Scientist: The target is the HTH luxR-type domain-containing protein from Cytophagales bacterium.
Target sequence: MAYFRGKKEAGAALSNLSERELEIIKEIAVGGSSVDIAERLHLSAHTVRTHRRNILHKLGIKNTAELIHTAMENGWI
Starting nanobody, numbered sequentially along the chain: EVQLVESGGGLVQPGGSLRLSCAASGVTFRIDVMGWFRQAPGKGREFVATHLSPDGDVRTNYADSVKGRFTISRDNAGNSVYLQMNSLRAEDTAVYYCLFAIEINGDPDDARLYWGQGTQVTVSS

In silico complex, binder last:
């Protein structure tokens, strides 16, 4: 799955994310709910929801729909 | 069990028009994002257009390659998305996929992406 090819020019806010946060965004972008992501990454659903919330805060994005829209615009999907 | 059904693909001459439709069934929660992607042979999946309406504010966005030629729209019921494609070119040939982001159990902090099966668009002289 080559969904980041040629799309590394994301905004400055995305460059401030940790490797774990970038991993979580990639999972959201391929259609993962918090439960799905927890299973794939061997985390609890609570932990995934916490990461999701922190990512939104760091990016200044108010909800998951806005995050998905941003991911689409930046070619992460 | 959410299902997305695309339609409207086909063969068209350069300069022609097509309208793609995508309808969601089995949806019990809000659909916040609808969009279109495409994949040409031997290439990766490419963003085409998005329609974002999480709180009634409507925002659309387009890939530079389709701006001014393609228009995304949503029906008033909110379960269907359309892509009007005008002035089609050979490079628009691809499988087109619709995409919906739907809330999980009404939780605005959690959503799942659903992808359609794809509809072929072929632009050939």
């Amino acid at each position: 799955m080559a969904y980041f090819r040629g799309k590394k020019e994301a905004g400055a806010a995305l460059s401030n994310l940790s490797e774990r946060e970038l991993e979580i965004i990639k999972e959201i972008a391929v259609g993962g709910s918090s439960v799905d992501i927890a299973e794939r990454l061997h985390l609890s659903a609570h932990t995934v929801r916490t990461h999701r919330r922190n990512i939104l805060h760091k990016l200044g994005i108010k909800n998951t729909a806005e995050l998905i829209h941003t991911a689409m615009e930046n070619g992460w999907i | 069990e959410v299902q997305l059904v695309e339609s409207g693909g086909g063969l068209v001459q350069p300069g022609g028009s097509l309208r793609l439709s995508c309808a969601a069934s089995g949806v019990t929660f809000r659909i916040d994002v609808m969009g279109w992607f495409r994949q040409a042979p031997g290439k990766g999946r490419e963003f085409v257009a998005t329609h974002l309406s999480p709180d009634g504010d409507v925002r659309t966005n387009y890939a530079d390659s389709v701006k001014g030629r393609f228009t995304i729209s949503r029906d008033n019921a909110g379960n269907s998305v359309y892509l009007q494609m005008n002035s089609l070119r050979a490079e628009d040939t691809a499988v087109y996929y619709c995409l919906f982001a739907i809330e999980i159990n009404g939780d605005p902090d959690d959503a799942r992406l659903y992808w359609g099966q794809g509809t072929q668009v072929t632009v050939s002289s």
The structures here are computed, and each effect we discuss is read from how a structure prediction model scores the interface, not from a measurement. In the first round, the starting design takes L52F+D55Q+L113R. What happens?

Colleague: The triple variant is predicted to bind worse, so the starting design remains the parent sequence. In the parent, Leu52 in CDR2 touches the target's Ala65 and His69, and Asp55, also in CDR2, forms a salt bridge with the target's Lys62. Leu113 in CDR3 rests against Ala29, Gly31 and Ile68. The model settles on no reliable placement for the variant, so its new contacts can't be read. A charged arginine probably suits the nonpolar surroundings of Leu113 poorly, but the three edits aren't separated.

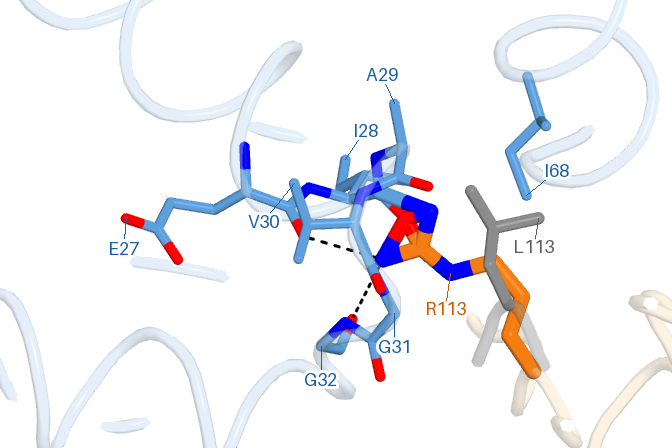
Close-up of L113R, with the old side chain in gray, the new one in orange and target residues in blue, among them Ala29, Gly31 and Ile68. In every panel, a dashed line is a polar contact in that particular model; a bond that most other predictions lack is treated as absent in the text.

Scientist: What if position 113 stays nonpolar? The next round is D109E+L113F.

Colleague: That pair is a poorer predicted binder, and the parent sequence is unchanged. Both residues are in CDR3. Asp109 makes backbone hydrogen bonds to the target's Arg52 and Thr64 and a salt bridge with Arg53, while Leu113 has the contacts I just described. The variant's pose is again too uncertain to show what replaces them. Glutamate keeps the negative charge and phenylalanine stays nonpolar, so one possible reason is size: both new side chains are larger. Which edit does the harm is unresolved.

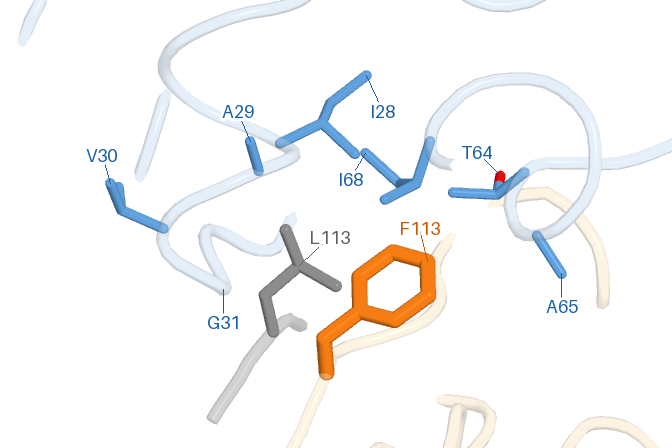
Close-up of L113F, drawn with target residues including Ala29, Gly31, Thr64 and Ile68.

Scientist: Now P54E+I104P, one edit in CDR2 and one in CDR3.

Colleague: This variant is predicted to bind about as well as the parent sequence, which stays in place. Pro54 only grazes the target's Glu66. Glu54 hydrogen-bonds to Asn63, but its negative charge also lies close to that of Glu66. Ile104 touches Ser33, and Pro104 has no lasting contact. Nearby, a backbone hydrogen bond to Thr64 passes from Asp109 to Pro108. The gains and losses may simply offset each other.

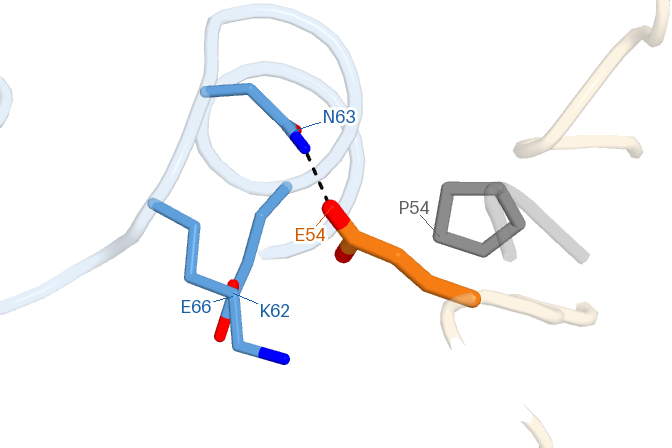
Close-up of P54E, drawn with the target's Lys62, Asn63 and Glu66.

Scientist: And V33W+L99M+L113F?

Colleague: It's predicted to bind worse, so the starting design is still the parent sequence. Val33 in CDR1 sits against the target's Ala65 and Met72, and Leu99 in CDR3 also meets Met72. Leu113 has its usual place by Ala29, Gly31 and Ile68. No trustworthy pose emerges for the variant. Tryptophan is much larger than valine and may not fit beside Ala65, yet L113F is present here too, as it is in the D109E round, so neither edit can be blamed alone.

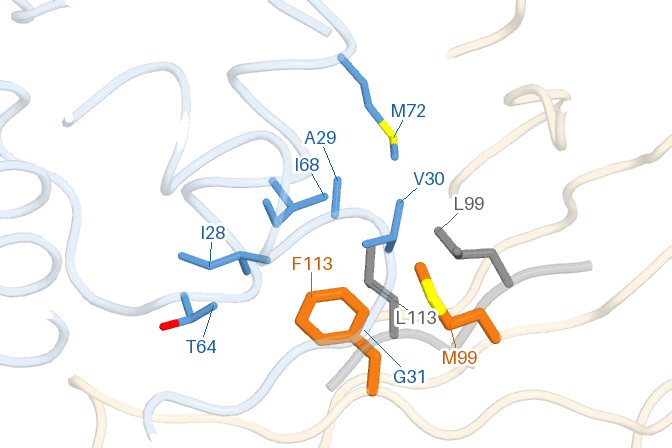
Close-up of L113F and L99M, drawn with target residues including Ala29, Gly31, Ile68 and Met72.

Scientist: A single edit next: R59I in CDR2.

Colleague: R59I is a poorer predicted binder, and the parent sequence doesn't change. Here the effect belongs to one residue. Arg59 forms a salt bridge with the target's Glu66. Isoleucine has no charge, so it can't replace that pairing, which is the likely reason for the loss. The model gives no dependable view of where Ile59 goes.

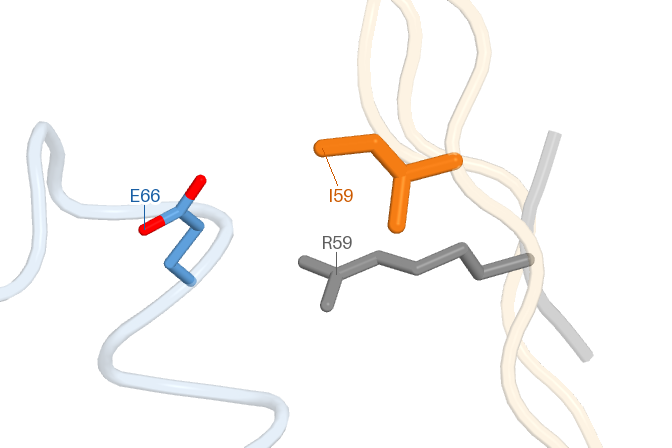
Close-up of R59I, drawn with the target's Glu66.

Scientist: P54E returns in the next round, this time with D109R.

Colleague: The pair is predicted to bind better and becomes the new parent sequence. Glu54 again hydrogen-bonds to Asn63 while sitting near the like-charged Glu66. Arg109 keeps the backbone hydrogen bonds to Arg52 and Thr64, gives up the salt bridge with Arg53, and touches Leu56. Elsewhere, Asp110 gains a salt bridge with Arg49 and Leu113 reaches Ile28. Against that, Phe37 loses Ile77, Thr50 loses Met72 and Leu52 loses His69. Charge alone would argue against an arginine beside target arginines, so the contacts don't fully explain the gain, and the two edits aren't separated.

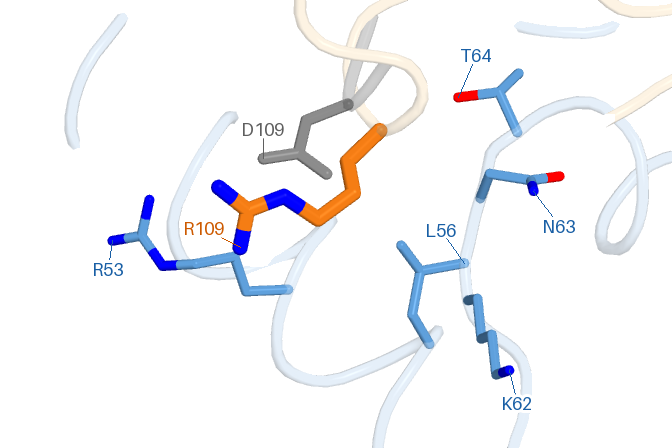
Close-up of D109R, drawn with the target's Arg53, Leu56, Lys62, Asn63 and Thr64.

Scientist: On that parent, what does R59F+R112S+L113G do?

Colleague: It's a much poorer predicted binder, so the P54E+D109R design remains the parent sequence. Arg59 still pairs with Glu66. Arg112 in CDR3 hydrogen-bonds to the backbone of the target's Gly31, and Leu113 lies against Ile28, Ala29 and Ile68. The variant has no reliable pose. Its edits remove two positive charges and a nonpolar side chain, and losing all three together plausibly accounts for the size of the drop, though their shares are unknown.

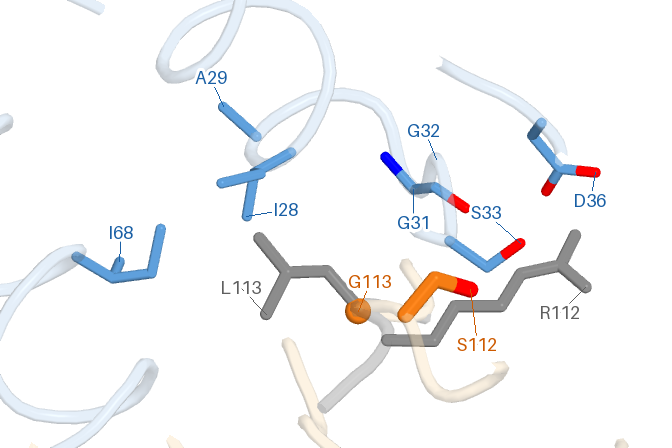
Close-up of L113G and R112S, with the variant laid onto the earlier design's pose and target residues including Ile28, Gly31, Asp36 and Ile68.

Scientist: Next is R30P+E54T+A111H.

Colleague: This one is predicted to bind better and is the new parent sequence. Position 30, in CDR1, has no lasting target contact before or after. Thr54 gives up the hydrogen bond to Asn63 and makes only slight contact with Asn63 and Ala65, but it also removes the negative charge near Glu66. Ala111 in CDR3 touches Thr64 and has a backbone hydrogen bond to Arg52; His111 loses that bond but reaches Thr64, Ala65 and Ile68.

The whole pose shifts. Asp32 now meets Ala65, and Val33 meets His69 and Met72, while Arg109 leaves Leu56, Asp110 loses Arg49 and Arg112 loses the Gly31 backbone. The larger side chain at 111 may help by covering more of the target, but no variant isolates it.

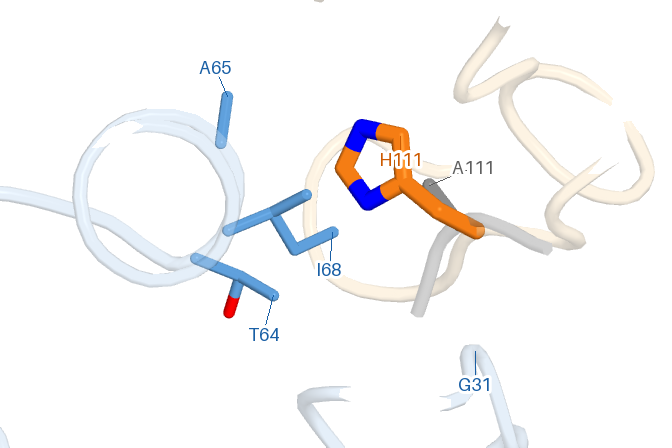
Close-up of A111H, with the old binder laid onto the new pose and the target's Gly31, Thr64, Ala65 and Ile68.

Scientist: So how does H111E compare, on its own?

Colleague: H111E is predicted to bind worse, and the parent sequence keeps His111. Glu111 hydrogen-bonds to the backbone of the target's Thr64, and its own backbone bonds to Arg52. It still touches Thr64 but loses Ala65 and Ile68. The pose moves as well: Val33 loses His69 and Met72, and Phe47 loses Glu73, although Arg112, Leu113 and Trp115 each gain a contact around Gly31, Ile28 and Ala29. A negative charge is probably a poor match for nonpolar Ala65 and Ile68, and the added hydrogen bonds don't make up for it.

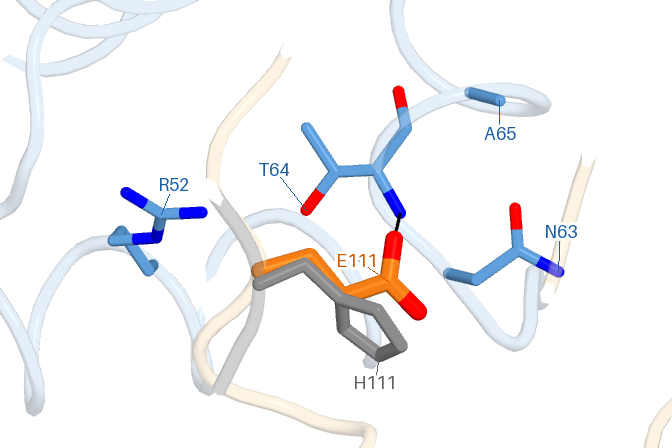
Close-up of H111E, with the old binder laid onto the new pose and the target's Arg52, Asn63, Thr64 and Ala65.

Scientist: What about A101V, a small enlargement in CDR3?

Colleague: It's a poorer predicted binder, so Ala101 stays in the parent sequence. Ala101 touches the target's Ile68, whereas Val101 has no steady contact. Val33 also loses His69 and Met72, and Phe47 loses Met72; the one gain is Leu113 meeting Ala29. Valine is as nonpolar as the site could ask for, so the likelier problem is its extra bulk.

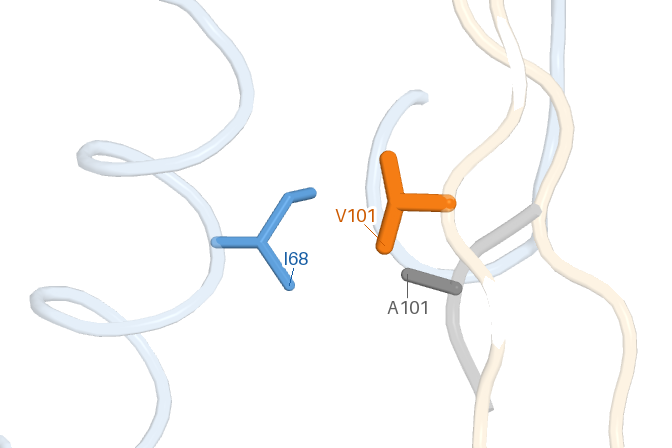
Close-up of A101V, drawn with the target's Ile68.

Scientist: Then D32N, in CDR1?

Colleague: D32N is predicted to bind about equally well, and the parent sequence keeps Asp32. Both side chains touch the target's Ala65. Leu113 loses Gly31, and Asp57 comes near the like-charged Glu66, without a visible cost. Since asparagine is similar in size but uncharged, the negative charge at 32 seems to matter little.

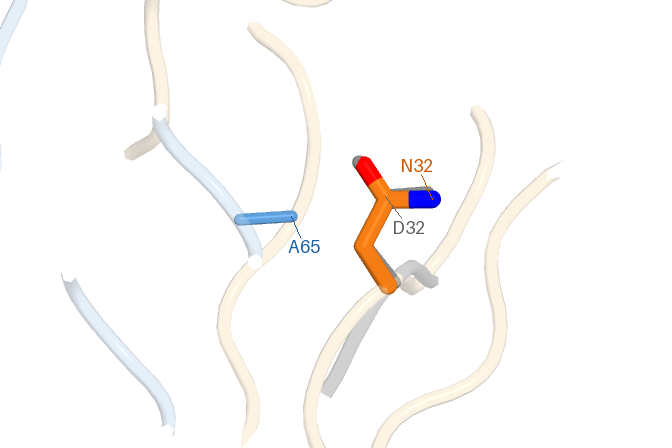
Close-up of D32N, drawn with the target's Ala65.

Scientist: The next round is V33S+T50Q.

Colleague: The variant is predicted to bind far worse, leaving the parent sequence as it is. Val33 touches Ala65, Ile68, His69 and Met72 on the target, and Thr50 in CDR2 touches His69 and Glu73. Neither new side chain has a placement worth trusting. Serine is smaller and more polar than valine, so it probably covers Ile68 and Met72 less well. How much T50Q contributes isn't known.

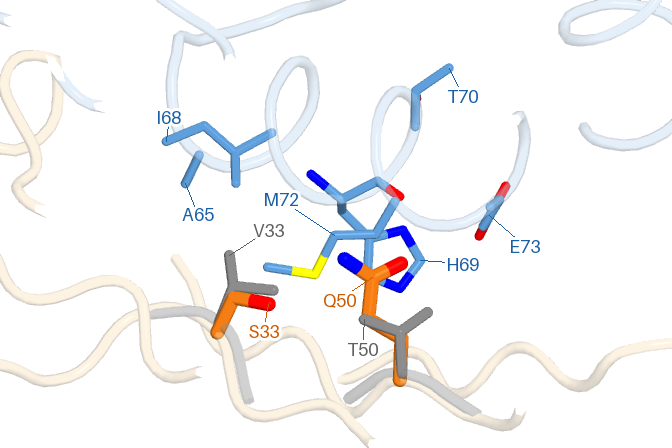
Close-up of V33S and T50Q, with the variant laid onto the earlier design's pose and target residues including Ala65, Ile68, His69, Met72 and Glu73.

Scientist: And D32Y+L113D?

Colleague: That's a much poorer predicted binder, and the parent sequence stands. Asp32 touches Ala65, and Leu113 now rests against Val30 and Gly31. The model can't place the variant reliably. An aspartate at 113 puts a charge where the leucine meets nonpolar Val30, which is a plausible cause, but the bulkier Tyr32 could share the blame.

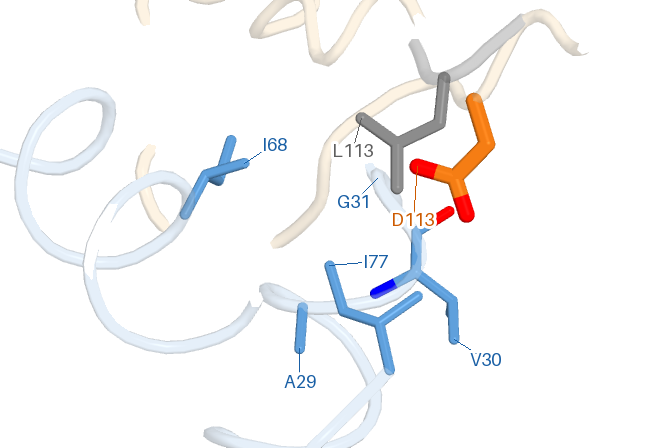
Close-up of L113D, with the variant laid onto the earlier design's pose and the target's Ala29, Val30, Gly31, Ile68 and Ile77.

Scientist: Then T50K+R109S+L113P?

Colleague: It's predicted to bind far worse, so nothing changes in the parent sequence. Thr50 sits against His69 and Glu73, and Leu113 against Val30 and Gly31. Arg109 has backbone hydrogen bonds to Arg52 and Thr64 while lying near the like charge of Arg49. With no dependable pose and three edits at once, the contacts don't show which change is responsible.

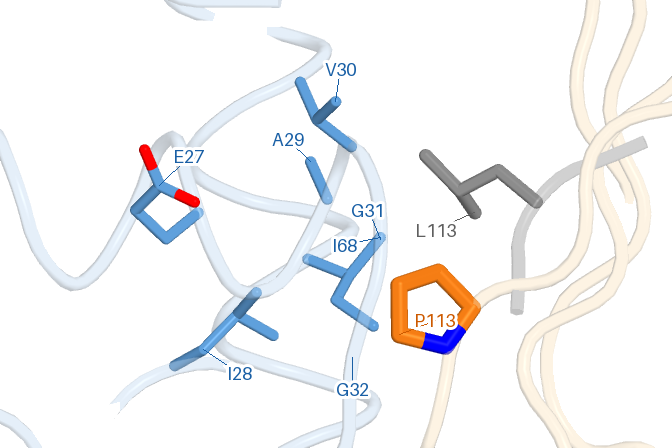
Close-up of L113P, drawn with target residues including Ala29, Val30, Gly31 and Ile68.

Scientist: T54A+R109D+H111G puts the original aspartate back at 109. What does that do?

Colleague: This variant is a far poorer predicted binder, and the parent sequence keeps all three residues. Thr54 makes only light contact with Asn63 and Ala65, and Arg109 has the backbone bonds already mentioned. His111 covers Thr64, Ala65 and Ile68. The variant's own contacts can't be read. Glycine has no side chain to cover those three residues, which may explain part of the loss, but the return to Asp109 isn't tested separately.

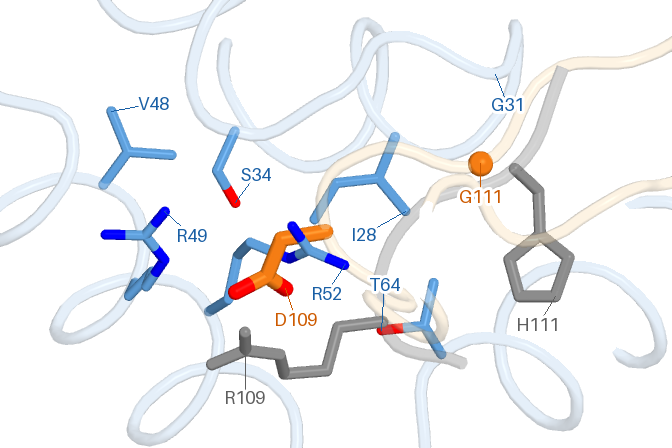
Close-up of R109D and H111G, with the variant laid onto the earlier design's pose and target residues including Gly31, Arg49, Arg52 and Thr64.

Scientist: Back to position 32, with D32L alone.

Colleague: D32L is predicted to bind far better and becomes the new parent sequence. Asp32 touches Ala65; Leu32 touches the neighboring Thr64 instead. Phe47 gains His69, Asp107 gains a salt bridge with Arg49, and Pro108 gains a backbone hydrogen bond to Thr64. Val33 loses His69 and Met72, and Asn61 loses its hydrogen bond to Glu73. Removing the charge with D32N changes little, so the benefit more likely comes from leucine's nonpolar character.

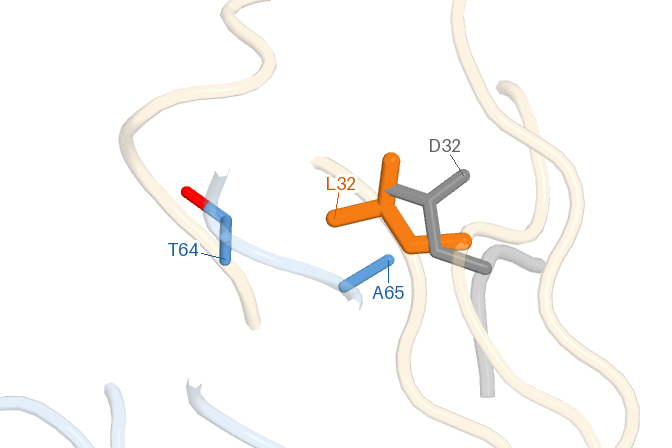
Close-up of D32L, drawn with the target's Thr64 and Ala65.

Scientist: On that background, G56D+D110N?

Colleague: The pair is predicted to bind worse, so the D32L design remains the parent sequence. Position 56 in CDR2 has no steady target contact with either residue. Asp110 in CDR3 touches Ser33 and forms a salt bridge with Arg49. Asn110 stays at Ser33 and hydrogen-bonds to its backbone, but, being uncharged, it can't keep the salt bridge, and that may be part of the cost. Contacts also shift elsewhere: Leu32 moves from Thr64 to Ala65, Phe47 and Thr50 lose contacts with His69, and Val33 regains Met72 and Asn61 regains Glu73.

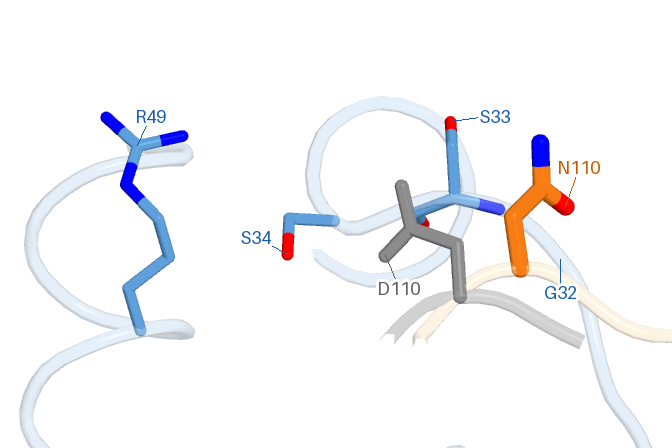
Close-up of D110N, drawn with the target's Gly32, Ser33, Ser34 and Arg49.

Scientist: And F29G, in CDR1?

Colleague: F29G is predicted to bind about the same, and the parent sequence stays put. Neither Phe29 nor Gly29 has a steady contact with the target, which fits the small effect. The model does lose two salt bridges, Asp57 with Lys62 and Asp110 with Arg49, with no clear penalty. That is a caution against giving either pairing too much weight.

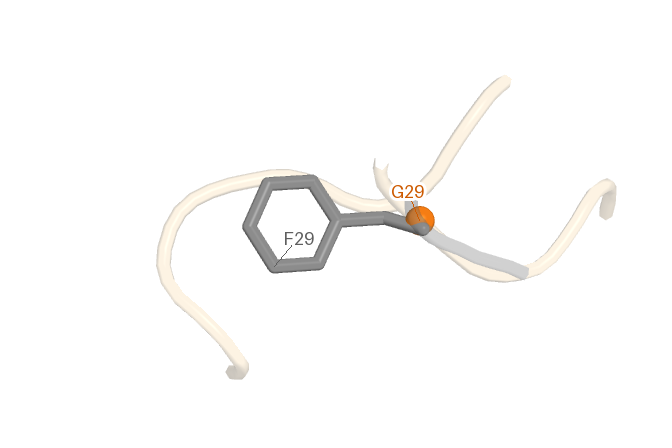
Close-up of F29G, where no target residue is close enough to be drawn.

Scientist: Which design is the overall best, then?

Colleague: The one from the D32L round. Relative to the starting design it carries R30P+D32L+P54T+D109R+A111H, and it's predicted to bind far better.
Final nanobody sequence: EVQLVESGGGLVQPGGSLRLSCAASGVTFPILVMGWFRQAPGKGREFVATHLSTDGDVRTNYADSVKGRFTISRDNAGNSVYLQMNSLRAEDTAVYYCLFAIEINGDPRDHRLYWGQGTQVTVSS

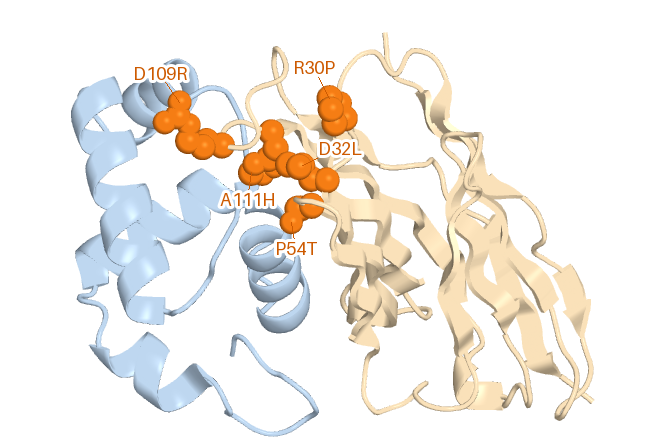
The whole final complex, with the target in pale blue, the binder in pale orange and the side chains that differ from the start as orange spheres.

Scientist: What does this target want from a binder?

Colleague: The predictions favor a nonpolar center with charged residues around it. At the center are the target's Ala65, Ile68 and Met72, with Val30 and Ile77 nearby. Position 32 favors leucine: asparagine is no better than aspartate, and tyrosine is tried only alongside a damaging partner or as one itself. Position 101 should stay a small alanine. Position 33 looks best as valine, and 113 as leucine. Tryptophan and serine at 33 do worse, as do arginine, phenylalanine, glycine, aspartate and proline at 113, but always in combination with other edits.

At 111, histidine clearly beats glutamate; its advantage over alanine is likely but not isolated. Thr50 also seems worth keeping, though glutamine and lysine are tested there only in company.

Around the edge, Arg59 opposite the target's Glu66 is the best-supported charge, because R59I alone does worse. Asp110 near Arg49 is less certain, given what F29G shows. Arg109 appears in the best design, but its benefit is never separated from other edits, and charge doesn't explain it. Threonine at 54 avoids placing a negative charge near Glu66, again without a test of its own.

So the predictions advise against charge or extra bulk facing the nonpolar center, and against giving up the arginine that meets Glu66. Positions such as 29, which don't touch the target, leave more freedom.